# Designing a Minibinder Against a Universal Stress Protein

A threonine, flanked by leucine and isoleucine on a β-strand, sat in the middle of this binding site. The target was a universal stress protein from Halostagnicola sp. A-GB9-2, possibly one domain of it, and the binder had 75 residues.

Target: MKAVLATDLSAASEATIENETCLECLGRIGVDEMHLVTVIPSNVHAGMPGIDFENRRRKAIANYERVIERAGFDVDVHVVRGTPHRRIRGIAETIGASLTIVGSRGKSPLE

Starting binder: MPNPKYSKEDQEIAIEILERMGHAYAVFIDGKLFLVRKEGGNLIISRLEKGEEVIPTEEEASKVLHFLLDVLEEN

Backbone model:
Amino acid sequence: MKAVLATDLSAASEATIENETCLECLGRIGVDEMHLVTVIPSNVHAGMPGIDFENRRRKAIANYERVIERAGFDVDVHVVRGTPHRRIRGIAETIGASLTIVGSRGKSPLE
Amino acid sequence: MPNPKYSKEDQEIAIEILERMGHAYAVFIDGKLFLVRKEGGNLIISRLEKGEEVIPTEEEASKVLHFLLDVLEEN
Repeated sequence: MKAVLATDLSAASEATIENETCLECLGRIGVDEMHLVTVIPSNVHAGMPGIDFENRRRKAIANYERVIERAGFDVDVHVVRGTPHRRIRGIAETIGASLTIVGSRGKSPLE
Repeated sequence: MPNPKYSKEDQEIAIEILERMGHAYAVFIDGKLFLVRKEGGNLIISRLEKGEEVIPTEEEASKVLHFLLDVLEEN
């Protein structure tokens, strides 16, 4: 089963990816191919200081990819620019994902 | 006994999104993993424990649904 793991590279998203119990549950329900998706919002400019932002993103993605691979999944990475939910849906449709995984930032779900 | 904590309108929006996508959603919230899926025209929200669906509390189900709708840019 193919799954999209949507991340904004926040601490809450990191907790999801590094949670061994959650990755184990995903494997038990039949996920074997994981697509890590991060969307750079349109309001994020590549201007100043774009290089530091990209370096941090690269490091976070590499760590997530490593953790997911160690958990036994095939992993592919998608870094795209645009509207987060629209891009996540588009990628999920394109790859034929059976599951999309999202995580809370620790804010109230009523917001 | 307790009524659903989320409106019929919210349920219908979530079901429409699940039908459009043709698949389920998993929500990670409060250190727990939840599965959100459609079954027979009904919205099913479950907590995943060791790969098995367990009935969540009403508070958990409401939190999961509202988070998912917020993430998906509900109409």

All structures and outcomes here came from computation, and none from experiment.

The binder's first strand paired with the target strand around that threonine, Thr100, while other binder residues met the neighboring helices. Each design added mutations to the parent, meaning the best binder so far.

## 1. Positions 35, 63, 67 and 73

The binder mutations were Leu35 to Trp, Lys63 to Gln, Phe67 to Trp and Glu73 to Asn. Phe67, in helix 2, had packed against target Val102, Gly103 and Ser104. Leu35 had grazed target Leu99, and the other two lacked steady contacts.

The binder was predicted to bind less readily. Its pose shifted, with Trp67 on target Val102 and Pro109, and Trp35 on target Ile29. The bulky indoles may have displaced it.

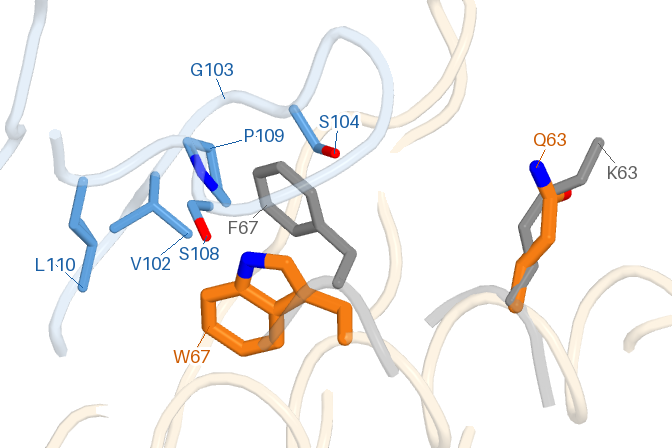
Phe67 to Trp and Lys63 to Gln near target Val102, Gly103, Ser104 and Pro109, with old side chains gray, new ones orange and target residues blue. Throughout, dashed lines are the polar contacts of just the one model drawn; the text follows the consensus of the predictions, so the two can differ.

## 2. Positions 29 and 70

Binder Ile29, in strand 1, went to Val, and Asp70, in helix 2, to Pro. They had packed on target Ser104 and brushed target Pro109, respectively.

The model indicated a probable impairment. Val29 only skimmed target Ser104, and Pro70 had no steady partner. Proline lacks a backbone NH and may have disturbed the helix.

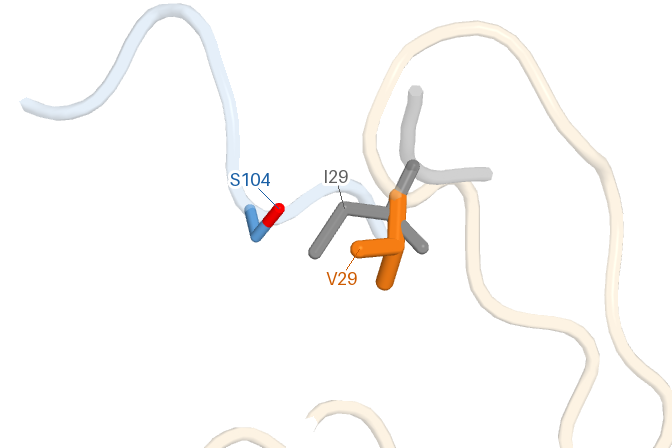
Ile29 to Val beside target Ser104.

## 3. Positions 20 and 23

Binder Arg20 went to Lys and His23 to Leu. Arg20, in helix 1, had lain near the like-charged target Arg89. Loop residue His23 had packed along target Ala97 to Leu99, hydrogen bonding to the Ala97 backbone and Thr100.

The pair appeared to compromise predicted binding. Lys20 made no steady contact, and Leu23 only packed on target Ser98. Leucine's side chain cannot hydrogen bond, a likely cost here.

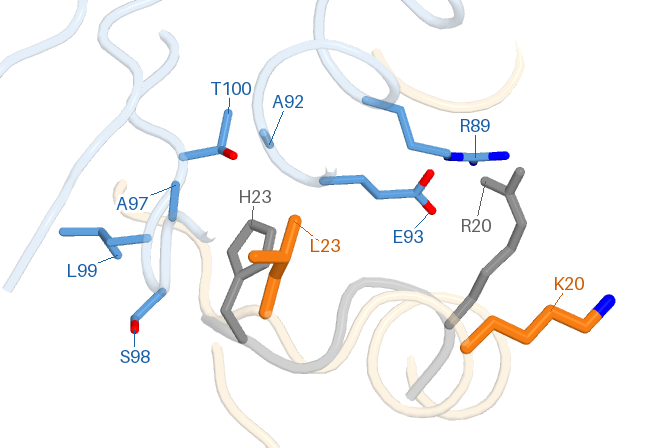
His23 to Leu and Arg20 to Lys near target Arg89 and Ala97 to Thr100.

## 4. Positions 20, 21, 23 and 24

Binder Arg20 went to Lys, Met21 to Ser, His23 to Ser and Ala24 to His. Besides the Arg20 and His23 contacts just described, Met21 had packed on target Arg89, and Ala24 had formed backbone hydrogen bonds with target Ser98 and Thr100.

The binder was expected to bind about as before, and the parent stayed. Positions 20 and 21 lost contact, but His24 kept the backbone pairing and Ser23 hydrogen bonded to the backbone of target Ser98 to Thr100. Comparison with design 3 suggested that polarity helped at 23.

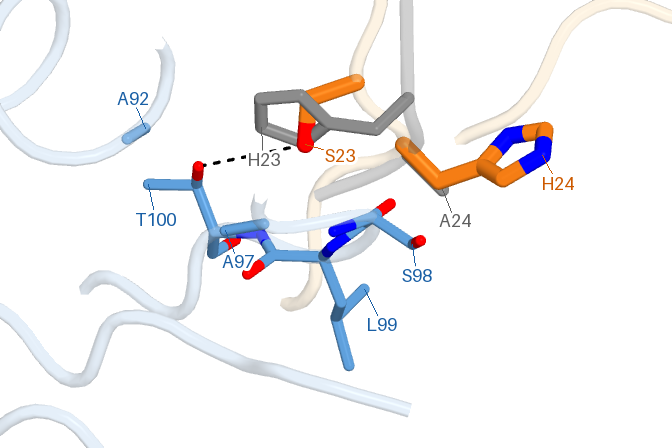
His23 to Ser and Ala24 to His near target Ala97 to Thr100.

## 5. Positions 23, 26, 28 and 73

Binder His23 went to Tyr, Ala26 to Gln, Phe28 to Leu and noncontacting Glu73 to Ser. His23 had bonded to target Thr100. In the paired strand, Ala26 had packed on target Leu99 and Ile101, and Phe28 on target Ala15, Thr16, Asn19 and Cys22.

The prediction was a large impairment, with no reliable placement of the binder. Glutamine may have been too large and polar for alanine's hydrophobic niche.

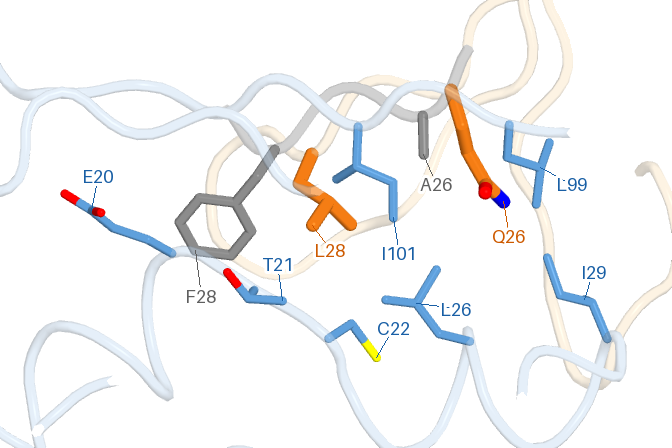
Phe28 to Leu and Ala26 to Gln near target Cys22, Leu26, Leu99 and Ile101.

## 6. Positions 24 and 50

Binder loop residues Ala24 and Lys50 went to Gly and Asn, respectively. Ala24 had paired with target Ser98 and Thr100, and Lys50 had made a backbone hydrogen bond with target Arg28.

These mutations appeared to boost predicted binding, and the design became the parent. Gly24 kept only the bond to target Thr100, while Asn50 grazed target Cys25 and Arg28. The contacts did not explain the gain.

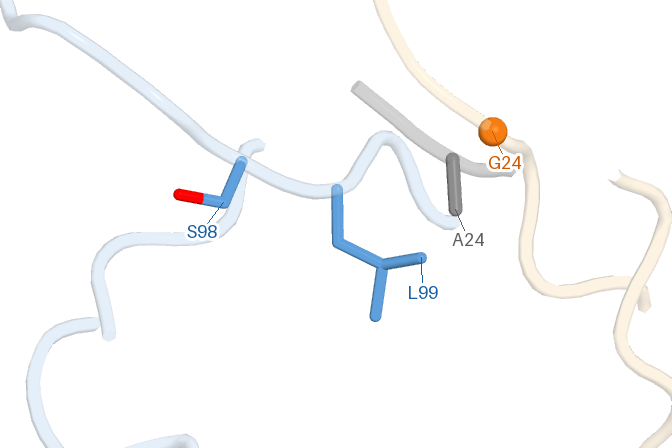
Ala24 to Gly beside target Ser98 and Leu99.

## 7. Positions 28, 29, 67 and 72

Binder Phe28 went to Met, Ile29 to Gln, Phe67 to His and Leu72 to Arg. Phe28 had packed on target Thr16, Cys22 and Ile101, Ile29 on target Ser104, and Phe67 on target Val102 to Ser104. Leu72 had brushed target His85.

The binder was predicted to bind far less readily. Met28 preserved the packing, but Gln29 and Arg72 contributed little, and His67 reached only target Ser104. A smaller, polar ring probably covered this patch poorly.

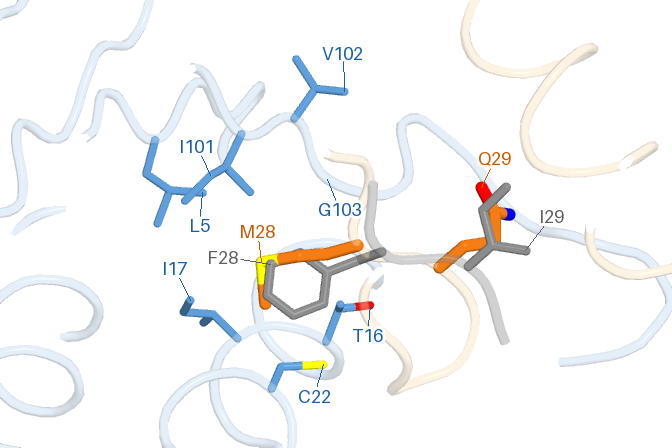
Phe28 to Met and Ile29 to Gln near target Thr16, Ile17, Cys22 and Ile101.

## 8. Positions 21 and 74

Binder Met21 went to Arg and Glu74 to Lys. Met21 had packed on target Arg89, which Glu74, near the C-terminus, had lightly touched.

The computed result was a probable impairment. Arg21 still packed on target Arg89, Lys74 made no steady contact, and binder His23 lost target Ala97. Repulsion between the arginines was a plausible cause.

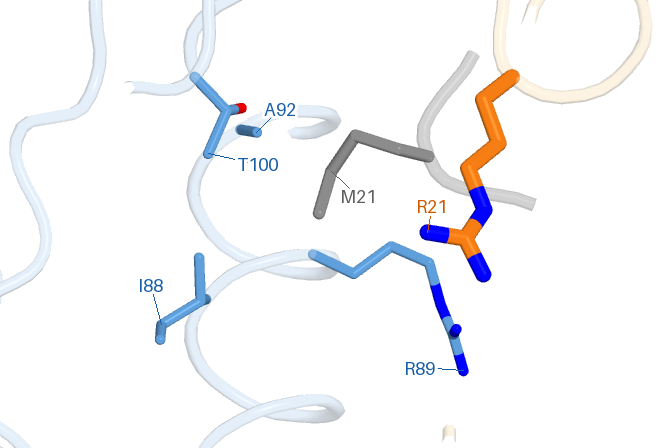
Met21 to Arg near target Ile88, Arg89 and Ala92.

## 9. Positions 21, 50, 71 and 72

Binder Met21 went to Lys, Asn50 to Phe, Val71 to Ile and Leu72 to Gln. Met21 had rested on target Arg89, and Asn50 had skimmed target Cys25 and Arg28. In helix 2, Val71 had made a backbone hydrogen bond with target His85, which Leu72 brushed.

Predicted binding was severely compromised. Ile71 added packing on target Val102, Phe50 remained peripheral and Gln72 lost contact. Lys21 again put positive charge beside target Arg89, probably contributing to the loss.

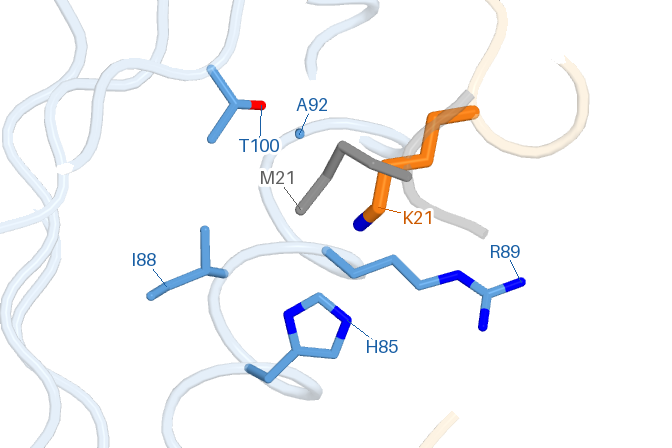
Met21 to Lys near target His85, Arg89 and Ala92.

## 10. Positions 15, 21, 24 and 29

Binder Ile15 went to Lys, Met21 to Ile, Gly24 to Pro and Ile29 to Asp. Ile15, in helix 1, had lacked steady contacts. The others had met target Arg89, Thr100 and Ser104, respectively.

The binder was expected to bind more readily and became the parent. Pro24 kept the backbone bond to target Thr100, Asp29 grazed target Ser104, and Lys15 and Ile21 had no steady partners. Proline may have stiffened the loop entering the strand, though its effect was not isolated.

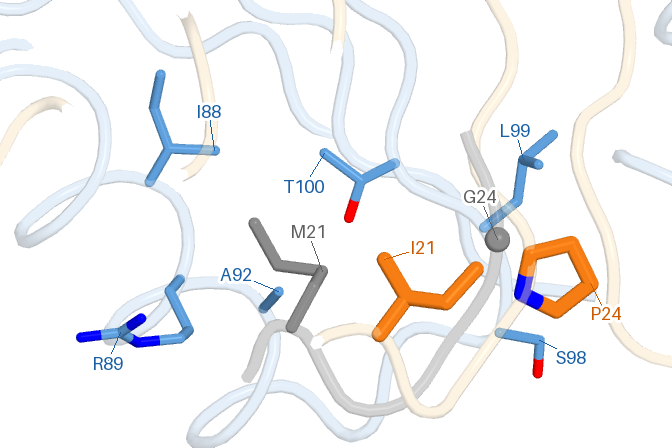
Gly24 to Pro and Met21 to Ile near target Arg89 and Ser98 to Thr100.

## 11. Positions 29 and 60

Binder Asp29, which had grazed target Ser104, went back to Ile. Glu60, a helix 2 residue without steady contacts, went to Asp.

The model made this a probable wash, leaving the parent in place. Neither new residue held a steady contact. Asp29 was therefore unlikely to explain the previous gain.

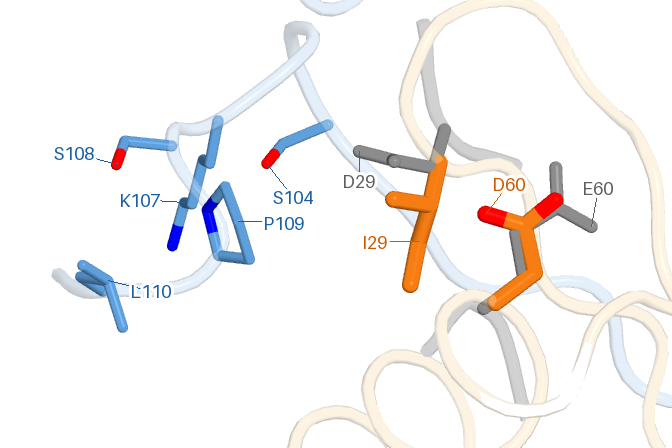
Asp29 to Ile and Glu60 to Asp near target Ser104 and Lys107 to Leu110.

## 12. Positions 23, 48, 60 and 71

Binder His23 went to Ser, Leu48 to Ile, noncontacting Glu60 to Val and Val71 to Asn. His23 had bonded to target Ala97 and Thr100. Leu48, in strand 3, had packed on target Ile29, and Val71 had brushed target His85 and Val102.

The set appeared to weaken predicted binding sharply. Ser23 and Ile48 made only glancing contacts, and Asn71 packed on target Val102 while binder Phe67 lost it. Unlike in design 4, serine formed no hydrogen bonds, so its usefulness seemed to depend on context.

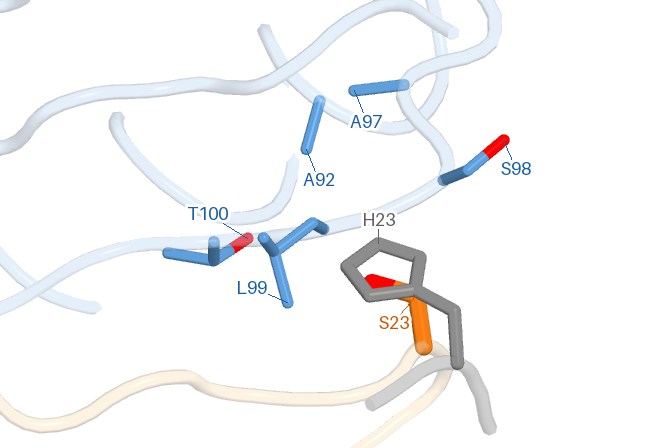
His23 to Ser near target Ala97 to Thr100.

## 13. Positions 25, 26, 28 and 67

Binder Tyr25 went to Phe, Ala26 to Asn, Phe28 to Leu and Phe67 to Leu. Tyr25 had hydrogen bonded to target His85 and packed on target Thr100. Ala26 and Phe28 had paired with the target strand, and Phe67 had covered target Val102 to Ser104 and Pro109.

The binder was predicted to bind much less readily, and no dependable complex emerged. With so many central contacts altered, no single mutation could be blamed.

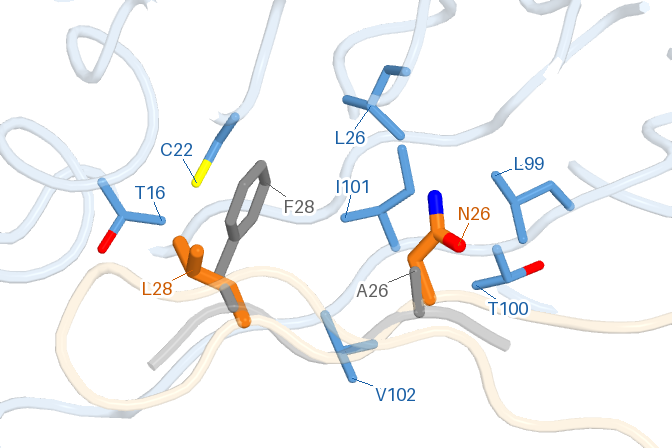
Phe28 to Leu and Ala26 to Asn, overlaid on the parent's pose, near target Cys22 and Leu99 to Val102.

## 14. Positions 1, 17, 28 and 49

Binder Met1 went to Asn, Ile17 to Arg, Phe28 to Lys and Glu49 to Lys. The first two had lacked steady contacts. Phe28 had packed on target Thr16, Cys22 and Ile101, and Glu49 had grazed target Cys25.

The computed result was a probable improvement, making this the parent. Lys28 hydrogen bonded to target Asn19, packed on target Cys22 and paired with the backbone of target Val102 and Ser104. The other three added no contacts, although binder Tyr25 gained target Val102. Lysine's greasy stem and polar tip plausibly suited this mixed surface, but it was never tested alone.

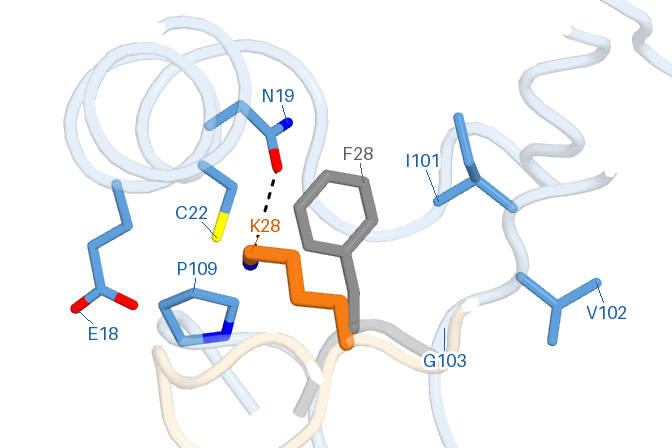
Phe28 to Lys near target Glu18, Asn19, Cys22 and Val102.

## 15. Positions 20, 33, 67 and 74

Binder Arg20 went to Leu, Leu33 to Lys, Phe67 to Leu and Glu74 to Tyr. Arg20 had made a backbone hydrogen bond with target Arg89, and Glu74 had brushed target Thr83 and His85. Leu33, in strand 2, had packed on target Cys22 and Leu26, and Phe67 on target Val102 to Arg105.

Modelled binding deteriorated greatly, leaving the pose uncertain. Charge at 33 and a lost ring at 67 may both have spoiled hydrophobic packing.

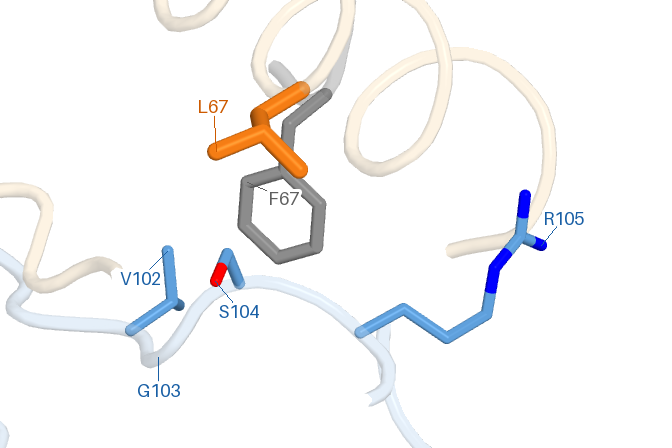
Phe67 to Leu, overlaid on the parent's pose, beside target Val102 to Arg105.

## 16. Positions 27, 33, 50 and 67

Binder Val27 went to Tyr, Leu33 to Asp, Asn50 to Thr and Phe67 to His. Val27 had skimmed target Val102 and Ser104, and Asn50 target Cys25 and Arg28. Leu33 and Phe67 had retained the packing just described.

The binder was expected to bind far less readily. It took a different pose, in which Thr50 grazed target Arg105 to Lys107 and the other three had no steady contacts. Polar residues at 33 and 67 probably removed two hydrophobic anchors.

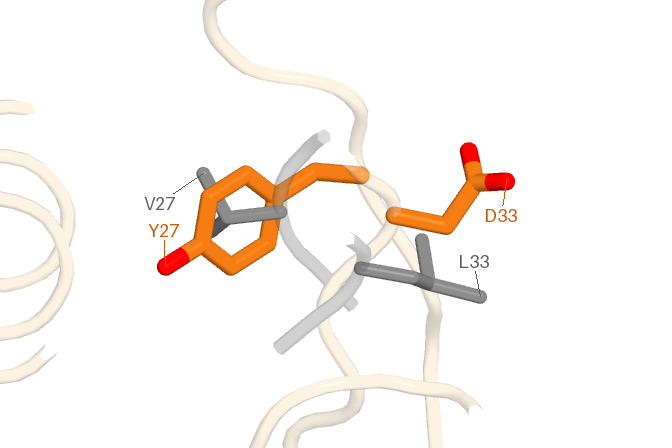
Leu33 to Asp and Val27 to Tyr, with the old binder overlaid on the new pose and no target residue near enough to draw.

## 17. Positions 26 and 75

Binder Ala26 went to Tyr and terminal Asn75 to Trp. Ala26 had packed on target Leu99 and Ile101 while pairing with target Thr100 and Val102. Asn75 had only brushed target His85.

The model indicated a major impairment and could not place the binder confidently. Tyrosine at 26, like glutamine and asparagine earlier, probably crowded the paired strands.

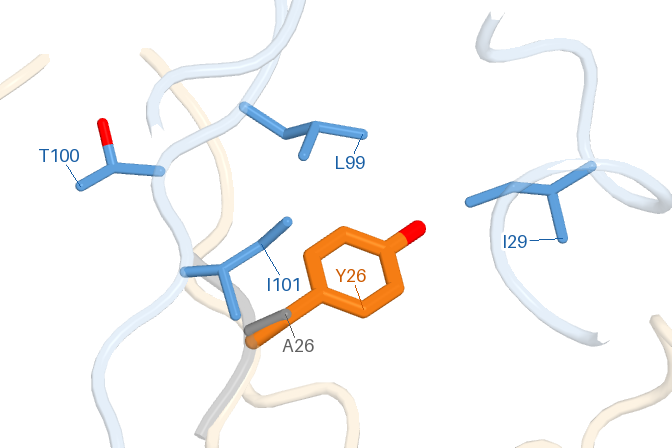
Ala26 to Tyr near target Ile29, Leu99 and Ile101.

## 18. Positions 23, 25, 28 and 48

Binder His23 went to Asn, Tyr25 to Lys, Lys28 to His and Leu48 to Pro. His23 and Lys28 had hydrogen bonded to target Thr100 and Asn19, respectively. Tyr25 had packed on target Thr100 and Val102, and Leu48 on target Ile29.

Predicted binding fell steeply, with no trustworthy pose. Proline may have disrupted strand 3, but all four mutations replaced contacting residues.

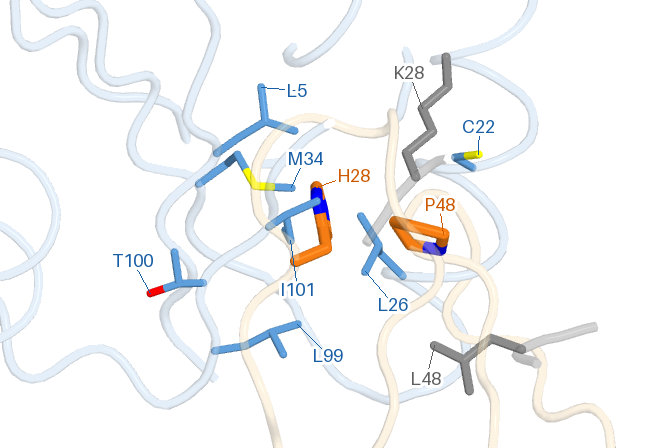
Lys28 to His and Leu48 to Pro, overlaid on the parent's pose, near target Cys22, Leu26 and Ile101.

## What this target wanted from a binder

Design 14 was the best overall. It had a confidently modelled interface and was predicted to bind far better than the starting binder.

Final binder: NPNPKYSKEDQEIAKERLERIGHPYAVKDDGKLFLVRKEGGNLIISRLKNGEEVIPTEEEASKVLHFLLDVLEEN

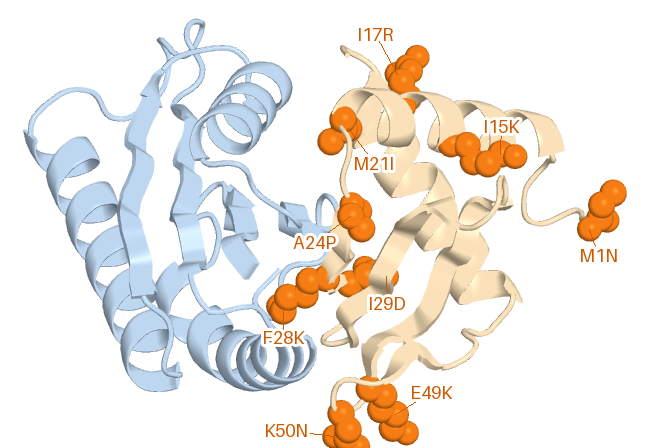
The final complex, with the target pale blue, the binder pale orange and side chains differing from the start as orange spheres.

The predictions favored backbone pairing of binder positions 24, 26 and 28 with target Thr100, Val102 and Ser104. Along that stretch they favored a hydrogen bonding histidine at 23, proline at 24, tyrosine at 25 and a small alanine at 26. At 28 they favored lysine, which both packed on target Cys22 and reached target Asn19. Position 29 accepted either aspartate or isoleucine.

Around the strand, they favored hydrophobic support from binder Phe67 over target Val102 to Arg105, binder Leu33 against target Cys22 and Leu26, and binder Leu48 against target Ile29.

Because mutations always came in groups, these preferences remained inferences. The predictions argued against enlarging binder position 26, charging 33, replacing Phe67, or placing a positive residue at 21 beside target Arg89.